# Mutating a minibinder against a START-like domain

The target is a START-like domain-containing protein from Bacteroidaceae: MESMKKKIRIEYPLNPASGSILWGAISTPSGLQRWFADNVSKINKTYTFKWGKTETRNAEILNQRTESFIRFHWIDDDPKTYFELKIHYNELTKDHLLEVTDFAIPGEEEDTRNLWNSQIEILRRICGV

The starting binder has 89 residues: SFRSMSESQLRKEVRRLIRALRRAVRRHRRRGGGRGADLAFARLSRSFLRLFHRVRQKGLANLSASELEQIMFELQQIYRRFRAFLASQ

The site follows a target helix from Glu110 to Ile126, with Trp35 to Asp38 and a stretch from Trp51 to Arg57 alongside. All structures and binding outcomes here are computed rather than measured. Each trial mutates the binder's best version so far, the current lead.

## Ala37→Pro

Ala37, in a binder loop, touches target Glu121, and its backbone hydrogen-bonds to target Arg125. How is proline expected to compare?

Binding likely improves, and the mutation stays. Pro37 has no stable contact here, so the benefit may come from stiffening the loop.

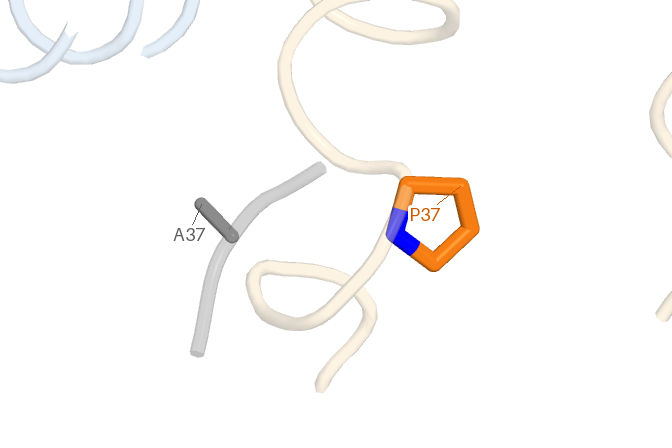
Ala37→Pro, with no target residue near enough to draw; close-ups show old side chains gray, new ones orange and target residues blue. Here and below, any dashes link polar atoms that lie close in one sampled model; the discussion ignores those that don't recur across predictions.

## Leu51→Ile

Binder Leu51, in helix 2, has no lasting target contact. Is isoleucine an upgrade?

Yes, it is a predicted upgrade and carries forward. Ile51 makes no lasting contact either, and small shifts nearby offer no clear explanation.

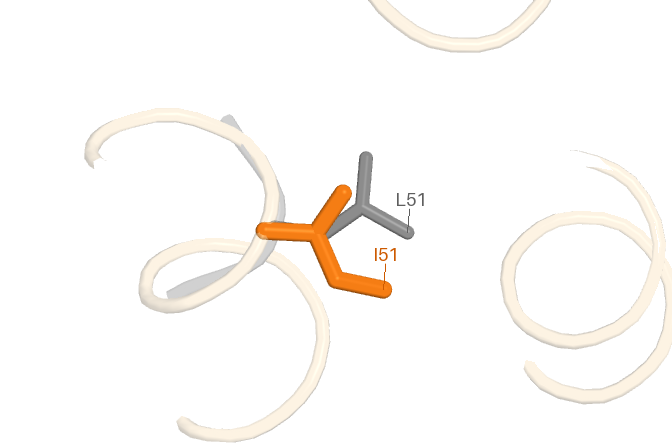
Leu51→Ile, with no target residue near enough to draw.

## Ala42→Ser/Arg50→Trp/His53→Leu/Gln70→Ala

In helix 2, Ala42 touches target Ser118 and Ile122, and His53 touches target Asp111, Thr112 and Leu115. Arg50 lies against the target's Trp51 and Leu115, pairing with its Glu55 but close to its Arg57. Gln70, in helix 3, meets target Thr54. Does this set help or hurt?

It helps predicted binding, and all four mutations join the current lead. Trp50 nestles against the target's Trp51, Trp74 and Leu115 and hydrogen-bonds to its Gln119. Leu53 keeps target Leu115, Ser42 hydrogen-bonds to target Glu121, and Ala70 only grazes the surface. Covering a hydrophobic patch while removing a charge repulsion plausibly helps, though no mutation can be credited alone.

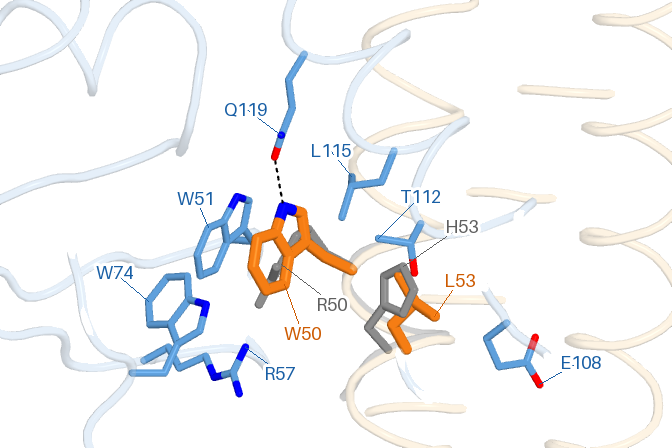
Arg50→Trp/His53→Leu with target Trp51, Arg57, Trp74, Leu115 and Gln119.

## Arg29→Asn/Gly36→Arg/Arg54→His/Glu67→Lys

Arg29, in helix 1, reaches target Asn114, Ser118 and Glu121. Arg54, in helix 2, forms salt bridges with target Glu55 and Asp76. Gly36 and Glu67 lack stable contacts. What outcome is expected?

Binding is likely comparable, so the current lead stands. Arg36 takes over the salt bridge to target Glu121, while Asn29 and His54 hydrogen-bond to target Asn114 and Glu55, respectively. Gains and losses may cancel.

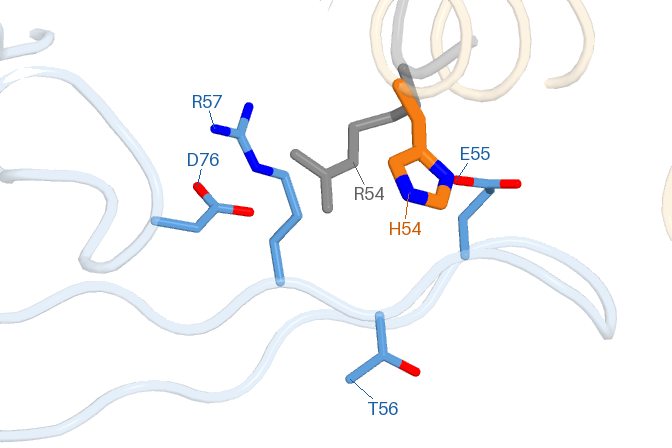
Arg54→His with target Glu55, Arg57 and Asp76.

## Arg29→His/Arg46→Ile/Leu53→Asn/Glu74→Gln

Arg46, in helix 2, packs among several hydrophobic target residues, hydrogen-bonds to the backbone of target Trp35 and pairs with target Asp38. Glu74, in helix 3, hydrogen-bonds to target Lys53 and Thr54. Arg29 pairs with target Glu121, and Leu53 covers target Leu115. Is replacing all four an upgrade?

No, it is a predicted downgrade, and is dropped. Ile46 keeps some packing but neither polar link, His29 lacks the salt bridge, Asn53 scarcely reaches the target, and Gln74 loses the backbone bonds. Any of these could contribute.

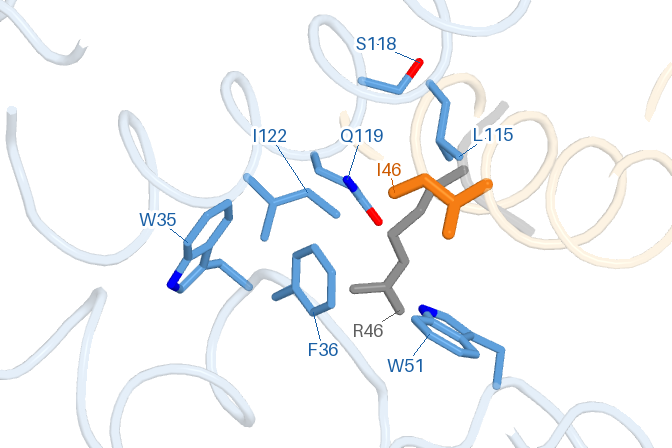
Arg46→Ile with target Trp35, Phe36, Leu115 and Ile122.

## Arg22→Lys/Arg29→Lys/Leu39→Trp/Leu53→Ile

Arg22, in helix 1, pairs with target Glu108 and Asp111, and Arg29 with target Glu121. Leu39, in helix 2, rests on target Ile122, Arg125 and Ile126, and Leu53 on target Leu115. Does binding improve or worsen?

The prediction worsens sharply, and the set is rejected. No reliable pose emerges, so tryptophan's bulk is only one suspect.

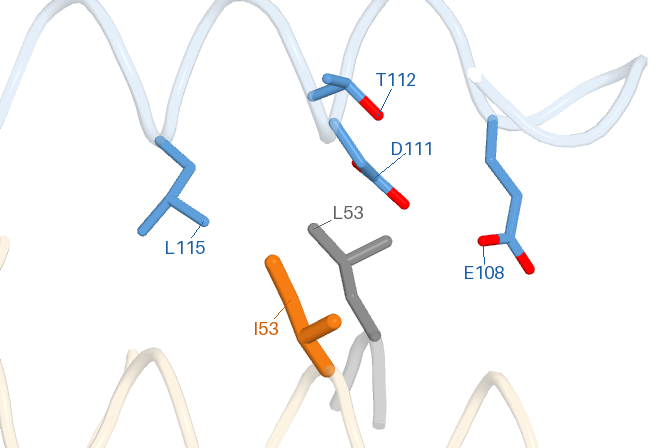
Leu53→Ile with target Glu108, Asp111, Thr112 and Leu115.

## Arg22→Tyr/Arg30→Leu/Arg56→Leu/Glu74→Asp

The three arginines form salt bridges with the target's acidic cluster of Glu108, Glu110 and Asp111, while Glu74 holds the target backbone at Lys53 and Thr54. How should this variant fare?

Binding is likely far weaker, and the current lead remains. Asp74 keeps the hydrogen bonds, but all three arginines' salt bridges vanish, along with those of binder Arg26. Lost charge complementarity is the likeliest cause.

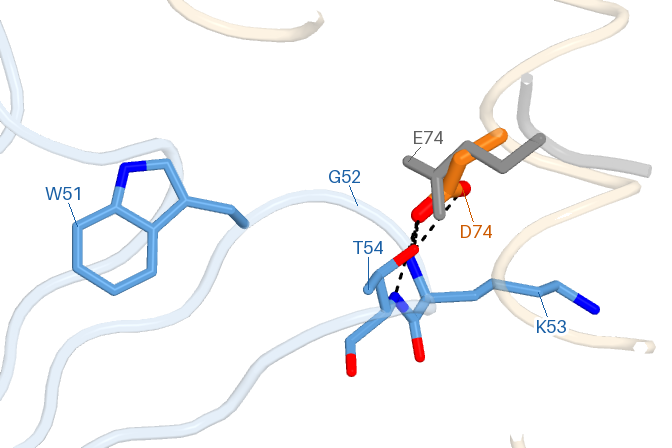
Glu74→Asp with target Gly52, Lys53 and Thr54.

## Leu39→Thr

Leu39 sits against target Ile122, Arg125 and Ile126. Is threonine a step up?

No, it is a large predicted step down, and is discarded. Thr39 holds no stable contact, and binder Arg29 and Arg30 lose their salt bridges. A short, polar side chain probably cannot anchor this end of the interface.

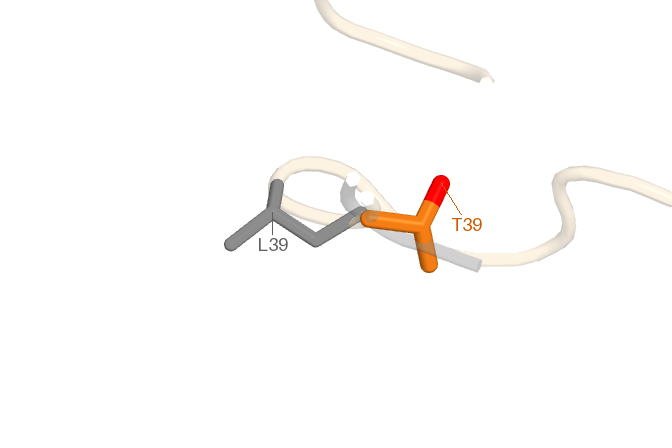
Leu39→Thr, with no target residue near enough to draw.

## Gln57→Arg

Binder Gln57, in helix 2, hydrogen-bonds to target Lys5. Does arginine strengthen or weaken binding?

Neither: the prediction looks neutral, and glutamine stays. The arginine pairs with target Asp76 but approaches the target's own Arg57, so attraction and repulsion may offset each other.

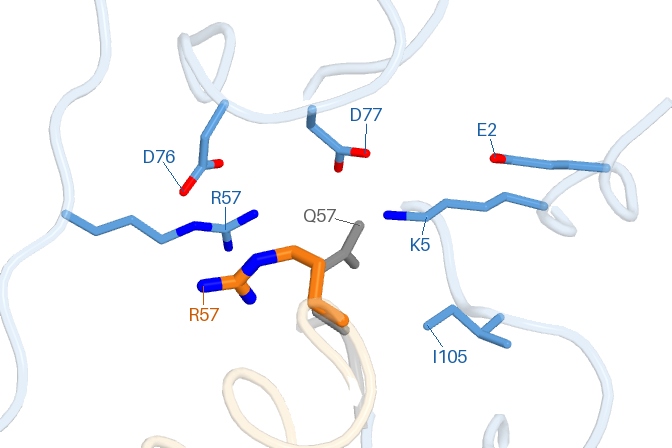
Gln57→Arg with target Lys5, Arg57 and Asp76.

## Glu67→Lys

Glu67, in helix 3, has no persistent target contact. What is expected from reversing its charge?

Binding is likely unchanged, and the mutation is not kept. Lys67 hydrogen-bonds to the backbone of target Thr54, but such a peripheral bond may gain little over bonding to water.

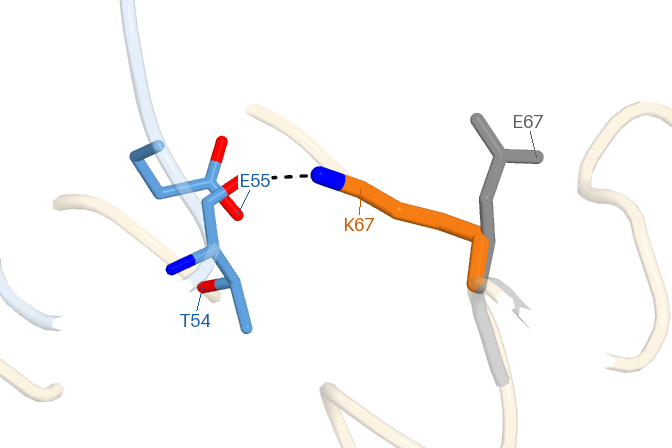
Glu67→Lys with target Thr54 and Glu55.

## Arg35→Lys/Leu39→Phe/Arg54→Ala/Glu74→Tyr

Loop residue Arg35 has no stable contact. Leu39 covers target Ile122 and Ile126, Arg54 pairs with target Glu55 and Asp76, and Glu74 bonds to target Lys53 and Thr54. Is this set an upgrade?

No, it is a steep predicted downgrade, and is set aside. With no trustworthy pose to inspect, crowding by the aromatic rings and lost polar links are both possible reasons.

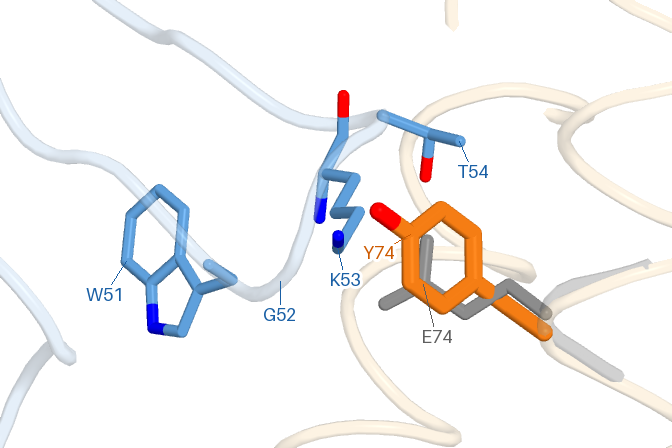
Glu74→Tyr with target Gly52, Lys53 and Thr54.

## Ser45→Thr

Ser45, in helix 2, hydrogen-bonds to target Ser118. Does an added methyl group help or hurt?

Neither, by prediction, so serine remains. Thr45 touches target Ser118 without the hydrogen bond, suggesting that bond is dispensable.

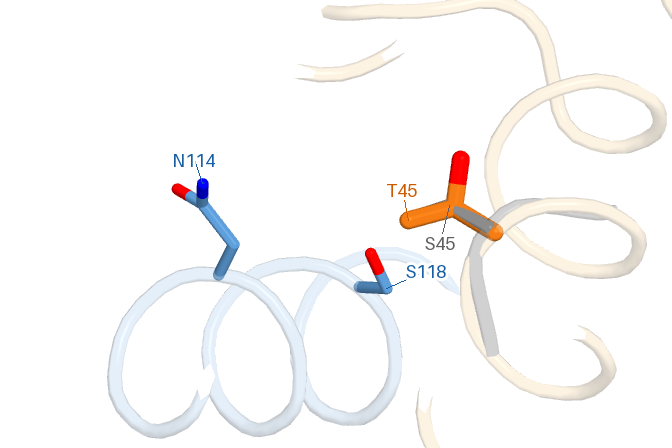
Ser45→Thr with target Asn114 and Ser118.

## Arg46→Trp/Trp50→Glu/Arg56→Phe/Ile71→His

Arg46 and Trp50 both contact target Trp51 and Leu115, Arg56 pairs with target Glu108, and Ile71, in helix 3, touches target Thr54. How is binding expected to respond?

It is likely severely impaired, and the set is dropped. No dependable pose is found. Bulk at 46 and an acid on the hydrophobic patch could each be responsible.

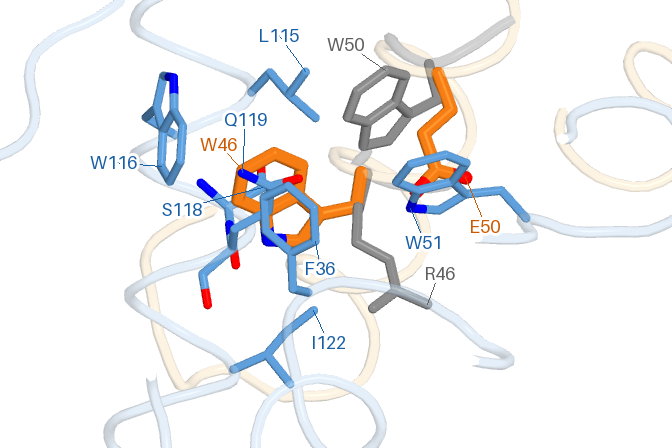
Arg46→Trp/Trp50→Glu with target Phe36, Trp51, Leu115 and Gln119.

## Glu74→Asn

Binder Glu74 touches target Gly52 and hydrogen-bonds to the backbone of target Lys53 and Thr54. Is asparagine an upgrade?

No, it is a predicted downgrade, so glutamate stays. Asn74 merely brushes target Thr54. Aspartate kept the backbone bonds while glutamine lost them, which suggests the carboxylate matters more than length.

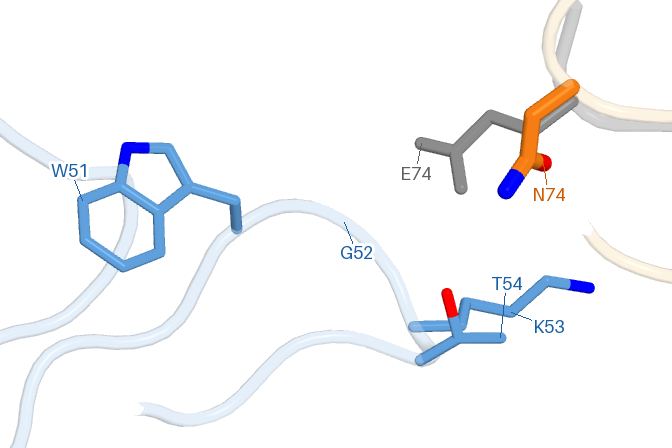
Glu74→Asn with target Gly52, Lys53 and Thr54.

## Arg35→Gln/Arg46→Leu/Phe52→Ala/Leu53→Thr

Arg35 lacks a stable partner, and Arg46 links to target Trp35 and Asp38. Phe52 and Leu53, in helix 2, lean on target Glu108 and Asp111, with Leu53 also on target Leu115. Does binding improve or worsen?

Predicted binding worsens, and the current lead holds. Leu46 retains only target Gln119 and Ile122, Ala52 loses contact, and Thr53 hardly touches. Binder Arg43 gains hydrogen bonds to the target backbone, apparently too little to compensate.

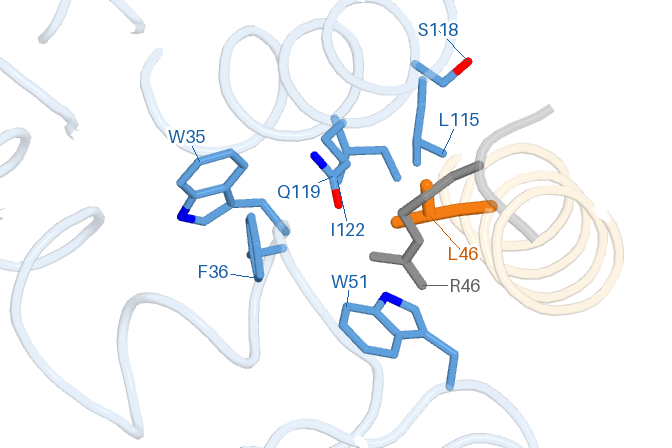
Arg46→Leu with target Trp35, Gln119 and Ile122.

## Arg46→Tyr

Arg46 combines broad packing with polar links to target Trp35 and Asp38. What is expected of tyrosine?

Binding is likely much weaker, and arginine is retained. Tyr46 keeps much of the packing and hydrogen-bonds to target Asp38, but loses the salt bridge and backbone bond. As isoleucine and leucine also hinted, this spot seems to need arginine's reach and charged tip.

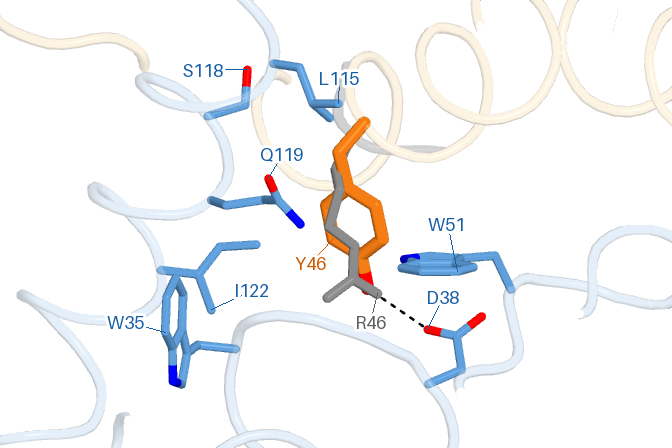
Arg46→Tyr with target Trp35, Asp38, Trp51 and Ile122.

## Pro37→Tyr

In the current lead, Pro37 touches target Glu121. Is tyrosine an upgrade?

No, it is a predicted sideways move, and proline stays. Tyr37 only skims target Arg125. Since it does about as well, loop stiffening looks a doubtful explanation for proline's earlier gain.

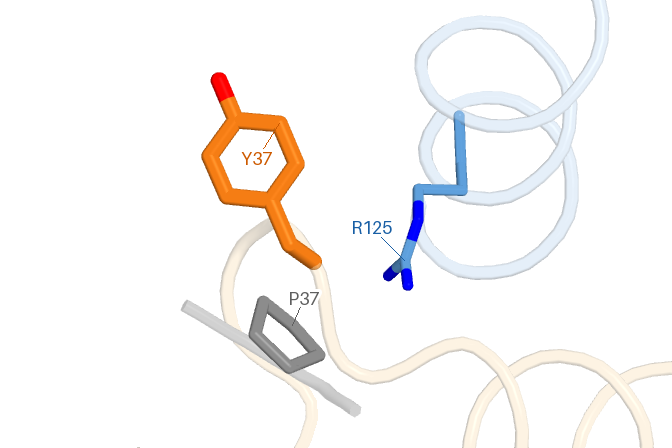
Pro37→Tyr with target Arg125.

## Arg30→His/Leu39→Asp/Arg54→Glu/Gln57→Asn

Arg30 pairs with target Glu110, and Arg54 with target Glu55 and Asp76. Leu39 covers target Ile122 and Ile126, and Gln57 bonds to target Lys5. Does this set help or hurt?

It hurts predicted binding greatly and is rejected, with no credible pose. One new acid would face hydrophobic residues and the other would face acids, and either could contribute.

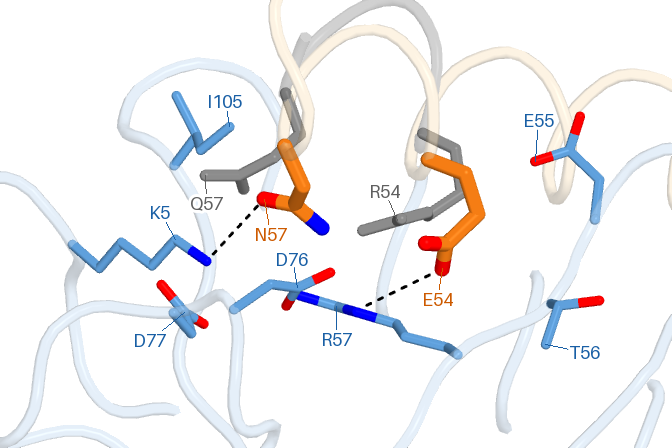
Arg54→Glu/Gln57→Asn with target Lys5, Glu55, Arg57 and Asp76.

## What this target wants

The best design carries Ala37→Pro/Ala42→Ser/Arg50→Trp/Leu51→Ile/His53→Leu/Gln70→Ala. It has a confidently modelled interface and is predicted to bind far better than the start.

Its sequence is: SFRSMSESQLRKEVRRLIRALRRAVRRHRRRGGGRGPDLAFSRLSRSFLWIFLRVRQKGLANLSASELEAIMFELQQIYRRFRAFLASQ

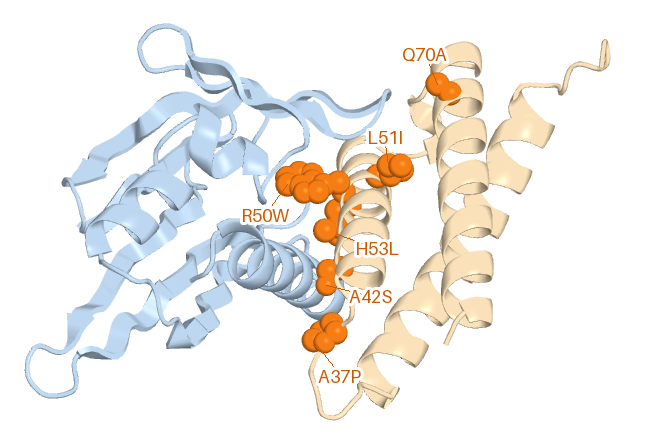
The final complex, with the target pale blue, the binder pale orange and side chains that differ from the start as orange spheres.

The predictions most clearly favor three binder residues, each tested by a single mutation: Leu39 on the target's Ile122 and Ile126, Arg46 reaching its Trp35 backbone and Asp38, and an acid at 74, here glutamate, holding its backbone at Lys53 and Thr54.

On evidence from combined mutations, they also favor hydrophobic Trp50 and Leu53 around target Leu115, and arginines at 22, 30 and 56 facing the target's acidic cluster, alongside the untested Arg26. Binder positions 37, 45, 57 and 67 tolerate some change, and an extra polar contact there need not help.

The predictions argue against small polar residues at 39, uncharged replacements at 46, amides at 74 and removing several positive charges opposite the acidic cluster. Aromatic rings at 39 and an acid at 50 are also suspect, though neither was tried alone.